The starting design was an antibody Fv modelled against an ankyrin repeat domain-containing protein from Bradyrhizobium. Every structure and effect described here was predicted, and none was measured.

Target: MGRGAKTQLWHEAALGLMEAIARRVKATPSLRGTHLSGPFWNACHGGQLAAAQYLFARGADLDWPAPWSGQTPLDIAEQAGRSNVVAWLLENGAIHGKRSG

Starting design: VH: DVQLQESGPSLVKPSQTLSLTCSVTGDSISNKSFSWIRKFPGNRLEYMGYVLLTGETGYNPSLKSRISITRDTSKNQYYLDLNSVTTEDTATYYCANRFLKYWGQGTLVTVSA VL: DIVLTQSPATLSVTPGNSVSLSCRASQSIDYMLHWYQQKSHESPRLLIKYASIRESGIPSRFRGRGRGTRFRLSINSVETEDFGMYFCQQDYSEIDTFGGGTKLEIK

Co-folded model of the target and the binder:
Amino acid sequence: MGRGAKTQLWHEAALGLMEAIARRVKATPSLRGTHLSGPFWNACHGGQLAAAQYLFARGADLDWPAPWSGQTPLDIAEQAGRSNVVAWLLENGAIHGKRSG
Amino acid sequence: DVQLQESGPSLVKPSQTLSLTCSVTGDSISNKSFSWIRKFPGNRLEYMGYVLLTGETGYNPSLKSRISITRDTSKNQYYLDLNSVTTEDTATYYCANRFLKYWGQGTLVTVSA
Amino acid sequence: DIVLTQSPATLSVTPGNSVSLSCRASQSIDYMLHWYQQKSHESPRLLIKYASIRESGIPSRFRGRGRGTRFRLSINSVETEDFGMYFCQQDYSEIDTFGGGTKLEIK
Repeated sequence: MGRGAKTQLWHEAALGLMEAIARRVKATPSLRGTHLSGPFWNACHGGQLAAAQYLFARGADLDWPAPWSGQTPLDIAEQAGRSNVVAWLLENGAIHGKRSG
Repeated sequence: DVQLQESGPSLVKPSQTLSLTCSVTGDSISNKSFSWIRKFPGNRLEYMGYVLLTGETGYNPSLKSRISITRDTSKNQYYLDLNSVTTEDTATYYCANRFLKYWGQGTLVTVSA
Repeated sequence: DIVLTQSPATLSVTPGNSVSLSCRASQSIDYMLHWYQQKSHESPRLLIKYASIRESGIPSRFRGRGRGTRFRLSINSVETEDFGMYFCQQDYSEIDTFGGGTKLEIK
């Protein structure tokens, strides 16, 4: 998978640019399944419910722990105050990330 | 919470179709994706395929056109059909969620004349 | 297909000692490798996801590391409940694959 396409999807997901997201996923076969988990995490960080739902439907991991922090989509959506995304994540059984202690 | 349970025949004759059901309780499957996995005698695991919440499927090439994974959201069930079985398809069959965290208990299917 | 090769096939250990299990991928799978434990008559149990993140409820004596093609699962101070089969699994490709397993048994 090319870093450029995933990097762009990462940013588009945070901004909720649905036409761009859909176009990129359809054009890039490697952007599927678990590979969508980073962009999904960032859609949740950006409060972008439609983007999050789109990426989740295509195999993103609901509880993907960000490699740099261990925070899940639920953790970061709560931290960022994204109430609509938090509600949706909880409805789908999302969990918080592992605590260090 | 979420529980998965495989059901179906424990004995199937060669050349027949093996049909299994995965019943899900504790959550709706309408917004979930699932997988089928099997374990052969000798402890080898094989990922068979998946169905996404969109209905899109993906299958292990080793199973080619013999495999079909379907679902019925009104019954909260997933299905596995494996055509033209041979004794080499004898295995314990598992259903699991997409990320292989929640597994059914497994059902042993023996293919024997 | 991405082949995962686990070694050793069998590992005998006295409880209290530490062990390391190896999983090698035939091509880079980045961090998309996961570890499972399976005891007799049980379903597989997810231990480590994404190479190094312990699943909820997994004891801290289980630690994973690696990236690319080489991965290890360490178990510090093995306990009697730890004996059983260990599998690595990748989901980098569309169709997941599993390693052949390592049997951890009492010495």

Numbering runs sequentially along each chain rather than by an antibody scheme, and residues without a VH or VL label belong to the target.

CDR-H2 lay against the helical stretch F56–R58, while CDR-H3 reached the adjoining loop at A60 and D61. VL covered T34 and H35 on another helix, along with loop residues W64 and P65. Both chains met R32, which formed salt bridges with VH E56 and VL E94 and a hydrogen bond with VH Y50. This design was the first baseline.

## Mutant 1

The replacements were VH L53→T/R98→K and VL M32→K/R54→L. VH L53 had rested on F56 and A57, VL M32 on T34 and H35; VL R54 sat near the like-charged K98, and VH R98 had no lasting contact.

Predicted affinity hardly moved, and the baseline stayed. VH T53 hydrogen-bonded to the A57 backbone and VL K32 to T34, perhaps just offsetting lost hydrophobic contact.

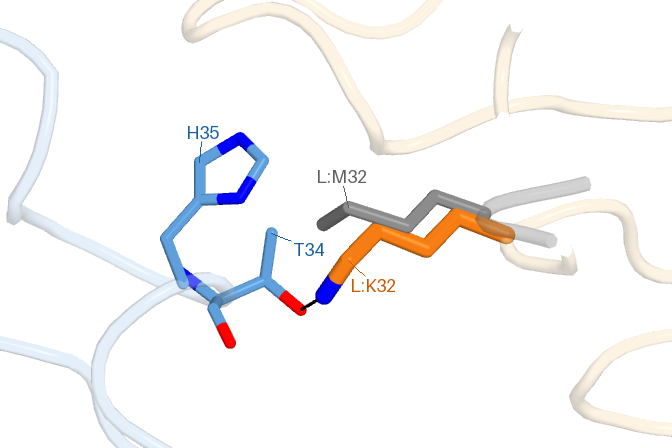
VL M32→K beside target T34 and H35, with the old side chain gray, the new one orange and target residues blue. Only one of the repeated predictions is pictured each time, with dashes for its possible hydrogen bonds; the text follows the consensus of the predictions, so the two can differ.

## Mutant 2

This mutant combined VH L53→F/F99→M with VL R54→P/Y92→R. VH L53 had touched F56 and A57, VH F99 had covered A60 and D61, and VL Y92 had held H35 by packing and a main-chain hydrogen bond. VL R54 neighbored K98.

By the model, it was far less likely to bind. No reliable placement emerged, so the cause is uncertain.

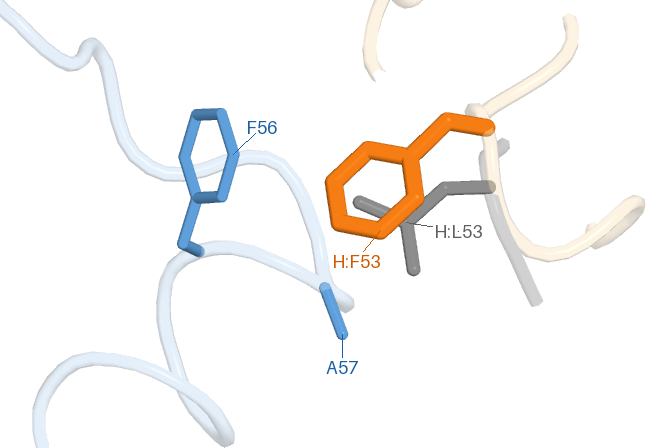
VH L53→F near target F56 and A57.

## Mutant 3

VH F99→D and VL Y50→K removed the aromatic rings flanking D61. The tyrosine had hydrogen-bonded to that aspartate and lain against T34, W64 and P65.

The pair was predicted to destabilize the complex severely, leaving no trustworthy pose. An aspartate facing D61 might be repelled, and lysine lacks a flat surface for W64 and P65.

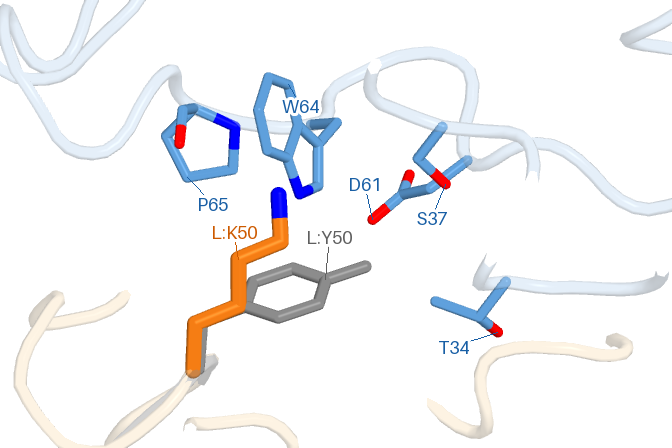
VL Y50→K, overlaid on the earlier pose, with target T34, S37, D61, W64 and P65.

## Mutant 4

Next came VH N31→K and VL M32→Y/D91→S/E94→D. VH N31 had grazed F56 and N92, VL M32 had covered T34 and H35, VL D91 had hydrogen-bonded to T34, and VL E94 had paired with R32.

The modelled interface improved, and this became the baseline. VL Y32 lay over T34 and H35, VL S91 bonded to T34 through its main chain, and VL D94 kept the salt bridge. VH K31 approached E91, while the unchanged VH K32 settled against F56 and N92, bonding to the latter's backbone. The broader ring and this extended edge may both have helped.

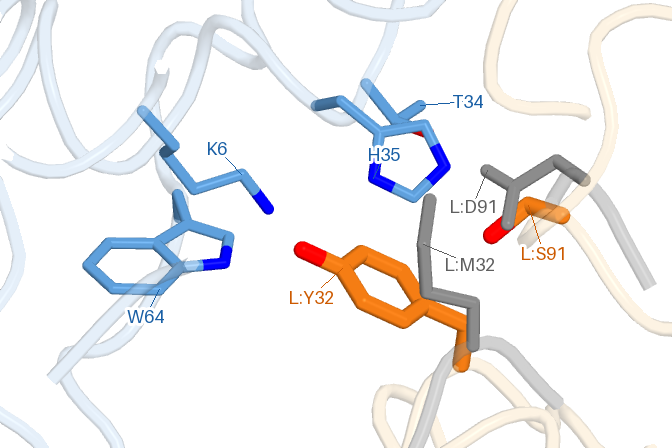
VL M32→Y/D91→S with target K6, T34, H35 and W64.

## Mutant 5

In VH F34→W/L53→V, the phenylalanine had made no persistent target contact, and the leucine had spanned F56 and A57.

These replacements were expected to enhance affinity and entered the baseline. VH V53 touched only A57, and VH T54 gained R58. A shorter side chain may have let CDR-H2 sit closer, although VH W34, still clear of the target, could have acted indirectly.

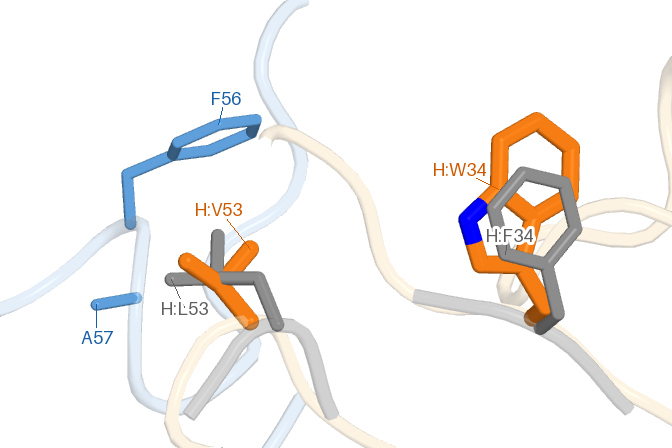
VH F34→W/L53→V with target F56 and A57.

## Mutant 6

VH K32→D/T54→S accompanied VL S52→D/S91→D. VH K32 had engaged F56 and N92, and VH T54 had met A57 and R58. VL S91 by now only brushed T34, and VL S52 stood clear.

The model saw essentially no difference, so the baseline remained. VH D32 lost the lysine's contacts, while VH S54 gained hydrogen bonds to the A57 backbone, possibly in compensation.

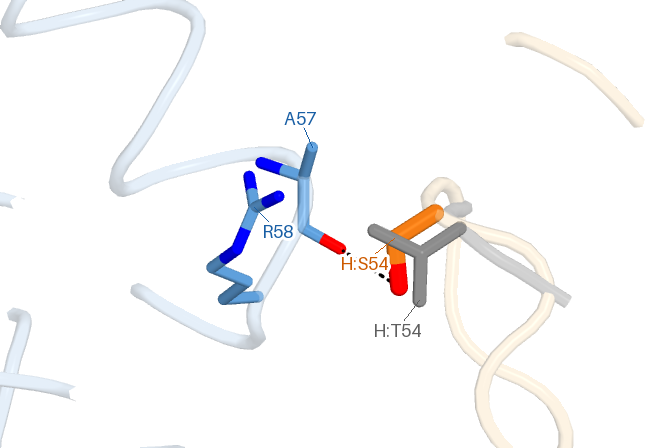
VH T54→S beside target A57 and R58.

## Mutant 7

VH K32→N and VL Y50→V/S91→N/D94→W altered, respectively, the contacts with F56 and N92, with D61, W64 and P65, with T34, and with R32.

The modelled interface deteriorated. VL W94 touched R32 without pairing its charge, VL V50 could not hydrogen-bond to D61, and VH N32 lost N92. A new salt bridge from VL K49 to D61 apparently fell short of repaying these losses.

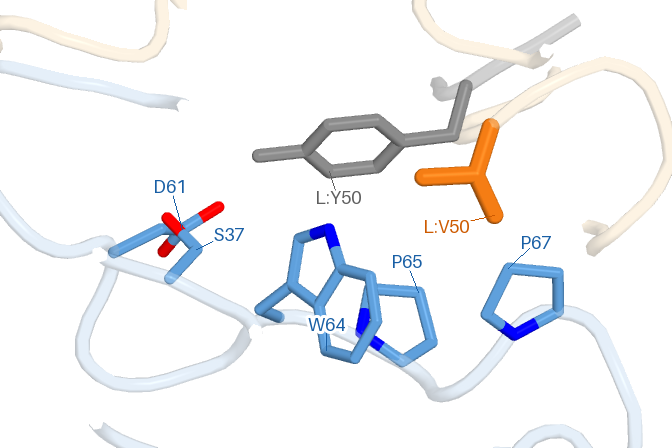
VL Y50→V with target S37, D61, W64, P65 and P67.

## Mutant 8

Here VH F99→M joined VL Y50→I/S52→R/Y92→W. VH F99 and VL Y50 had flanked D61, VL Y92 had held H35, and VL S52 had no regular partner.

A large reduction in affinity was predicted. VL W92 preserved the H35 contacts, but VL I50 gave up the D61 hydrogen bond and VL Y31 lost W64. VH M99 reached T34 and D61. A poorer fit around the D61–P65 loop is plausible, though no single replacement can be blamed.

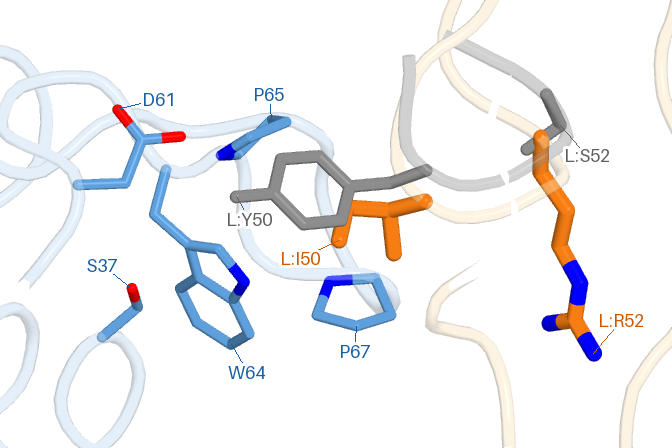
VL Y50→I/S52→R with target S37, D61, W64, P65 and P67.

## Mutant 9

VH T54→N and VL I53→Q replaced residues that had leaned on A57 and R58, and on P65, respectively.

Expected affinity was about level, and the baseline was retained. VH N54 lost R58 but made a main-chain hydrogen bond with A57, and VL Q53 still met P65. Both sites seemed to tolerate polar side chains.

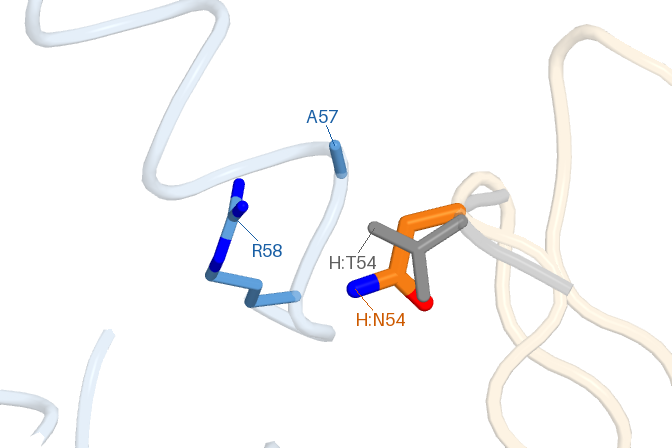
VH T54→N beside target A57 and R58.

## Mutant 10

The set was VH E56→D and VL Y50→T/S91→L/Y92→N. The old residues had engaged, in order, R32, the D61–P65 loop, T34 and H35.

This mutant was about as likely to bind as the baseline, by the model, and was not adopted. The pose shifted and VH D56 lost R32. However, VL T50 hydrogen-bonded to the P65 backbone, VL N92 added a bond to H35, and VL K49 paired with D61, which together may have balanced the losses.

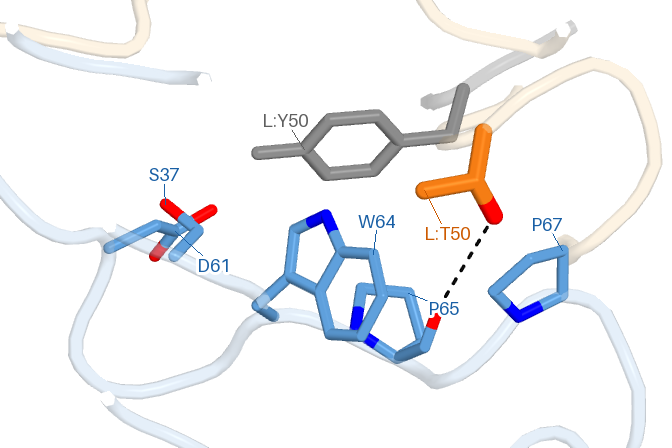
VL Y50→T with target S37, D61, W64, P65 and P67.

## Mutant 11

VH L52→W/V53→M came with VL Y31→L/S91→I. VH L52 and VH V53 had rested on R58 and A57, VL Y31 on W64 and P67, and VL S91 lightly on T34.

The modelled interface deteriorated sharply. VH W52 spread to R32 and G33, VH M53 reached F56, and VL L31 lost W64. The added bulk may have crowded CDR-H2 against the helix, with the missing aromatic contact a further cost.

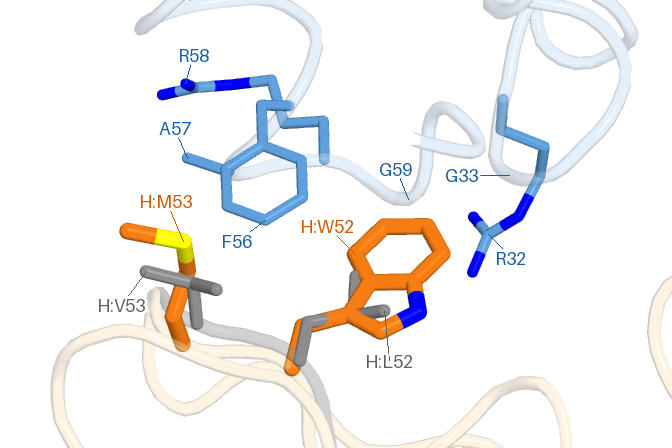
VH L52→W/V53→M with target R32, G33 and F56 through G59.

## Mutant 12

VH S30→A/V53→Y was paired with the reversions VL Y32→M/S91→D. VH V53 had touched A57, VL Y32 had covered T34 and H35, VL S91 had skimmed T34, and VH S30 had no stable contact.

The model judged binding much less likely and could not place the Fv with confidence. As in mutant 2, a ring at VH 53 may have been too large, although VL Y32 was also gone.

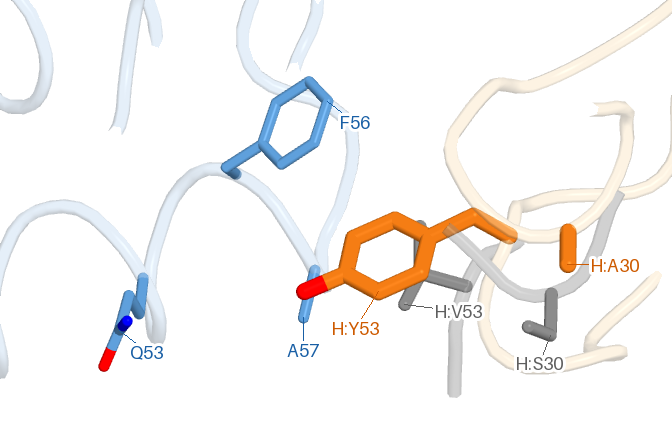
VH S30→A/V53→Y with target Q53, F56 and A57.

## Mutant 13

VL Y31→R/Y32→M/S91→D/D94→E changed the residues facing W64 and P67, T34 and H35, and R32.

Affinity was expected to fall steeply. The Fv adopted a different pose, with VL R31 and VL M32 on the helix around A57 and VL D91 near K26. The CDR-L1 tyrosines had probably helped fix the original orientation.

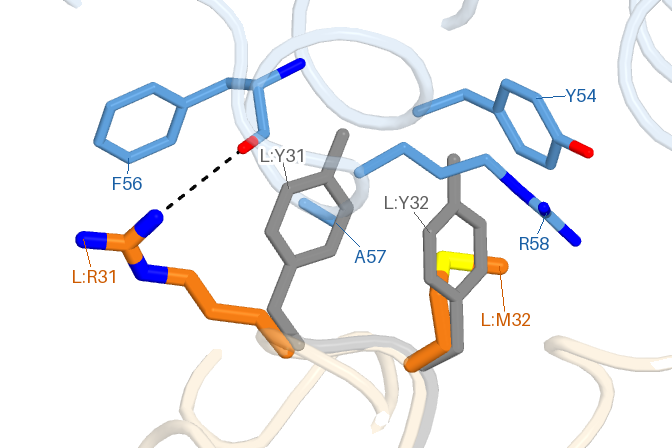
VL Y31→R/Y32→M, with the old binder overlaid on the new pose, beside target Y54, F56, A57 and R58.

## Mutant 14

VH E56→Q and VL Y32→N/Y50→Q/I53→L replaced the partners of R32, of T34 and H35, of the D61–P65 loop, and of P65, respectively.

The complex was predicted to be strongly destabilized. In a shifted pose, VH Q56 lacked the salt bridge, VL N32 left the target, and VL Q50 lost D61. Weakening several anchors together was the likely cause.

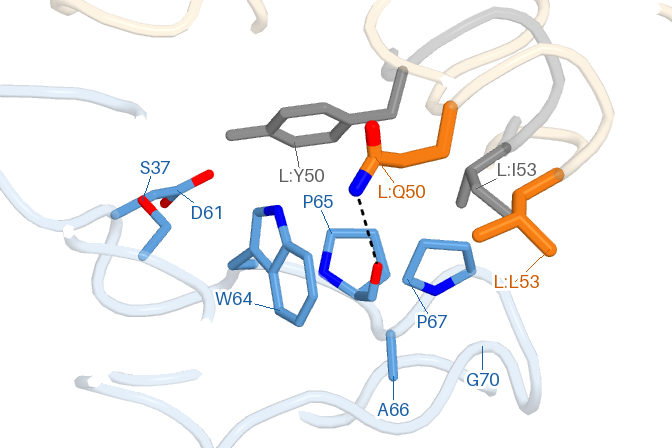
VL Y50→Q/I53→L with target S37, D61, W64 through P67, and G70.

## Mutant 15

VH I29→V/T54→S/F99→T was combined with VL R54→L. VH T54 had met A57 and R58, VH F99 had covered A60 and D61, and VL R54 had grazed K98. VH I29 made no sustained contact.

The combination was predicted to stabilize the complex and became the baseline. VH S54 formed a main-chain hydrogen bond with A57, and VH T99 kept D61. A small, neutral hydroxyl residue may suit that acidic neighbor, and VL L54 removed a positive charge near K98. Yet VH S54 and VL L54 had each appeared in neutral mutants, so credit remains unassigned.

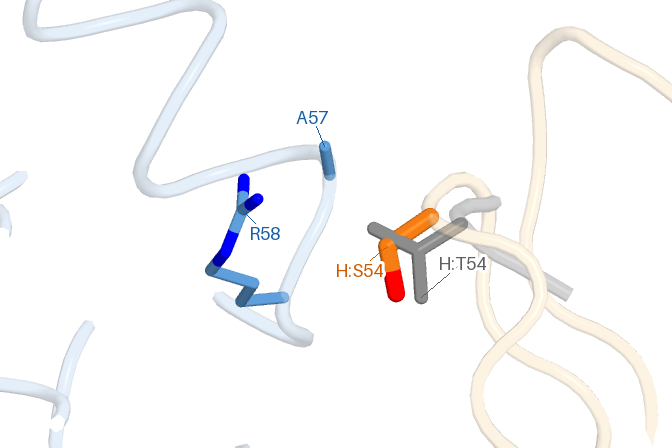
VH T54→S beside target A57 and R58.

## Mutant 16

The replacements were VH K32→F/E56→M and VL Y50→F/D94→S. VH K32 had held F56 and N92, and VL Y50 had hydrogen-bonded to D61. VL D94 had paired with R32, which VH E56 now only brushed.

Binding became far less likely, by the model, and no dependable pose was found. Removing both acids near R32, along with the tyrosine hydroxyl, could explain this.

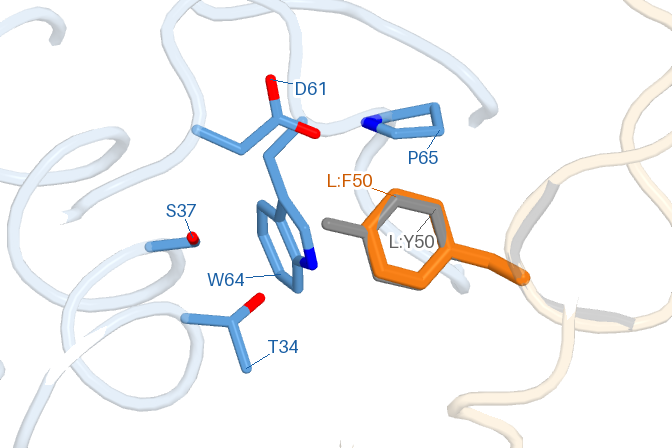
VL Y50→F, overlaid on the earlier pose, with target T34, S37, D61, W64 and P65.

## What the target wants

The best design was mutant 15, which inherited the replacements of mutants 4 and 5. Its interface was confidently modelled and predicted to be far better than the starting one.

Final design: VH: DVQLQESGPSLVKPSQTLSLTCSVTGDSVSKKSWSWIRKFPGNRLEYMGYVLVSGETGYNPSLKSRISITRDTSKNQYYLDLNSVTTEDTATYYCANRTLKYWGQGTLVTVSA VL: DIVLTQSPATLSVTPGNSVSLSCRASQSIDYYLHWYQQKSHESPRLLIKYASILESGIPSRFRGRGRGTRFRLSINSVETEDFGMYFCQQSYSDIDTFGGGTKLEIK

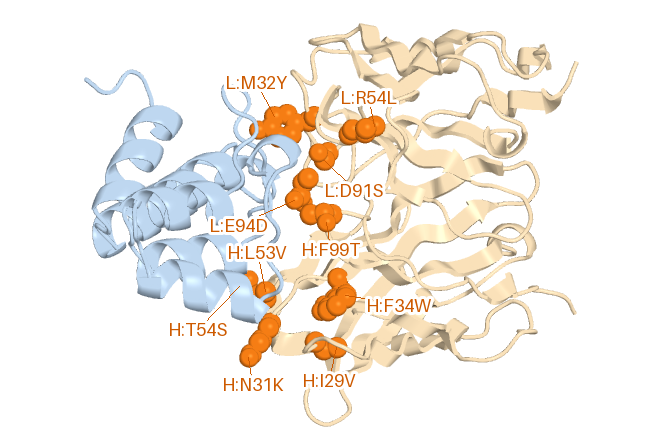
The whole final complex, with the target pale blue, the binder pale orange and side chains differing from the start as orange spheres.

The predictions favor tyrosines across VL: VL Y31 against P67, VL Y32 over T34 and H35, VL Y92 at H35, and VL Y50 covering W64 and P65 while hydrogen-bonding to D61. Threonine at VL 50 and asparagine at VL 92 were tolerated together, in a shifted pose with new hydrogen bonds. R32 appears to want an acidic partner, supplied by VL D94.

On VH, the model favors compact residues against the A57–R58 helix end, namely VH L52, VH V53 and VH S54, with the small, neutral VH T99 beside D61. VH K31 pairs with E91 and VH K32 reaches F56 and N92, though the latter proved replaceable in one mutant.

The predictions argue against bulk at VH 52 and VH 53, methionine or aspartate at VH 99, loss of the CDR-L1 tyrosines, and leaving R32 without an acid. Since every mutant carried several replacements, these preferences are inferred from combinations.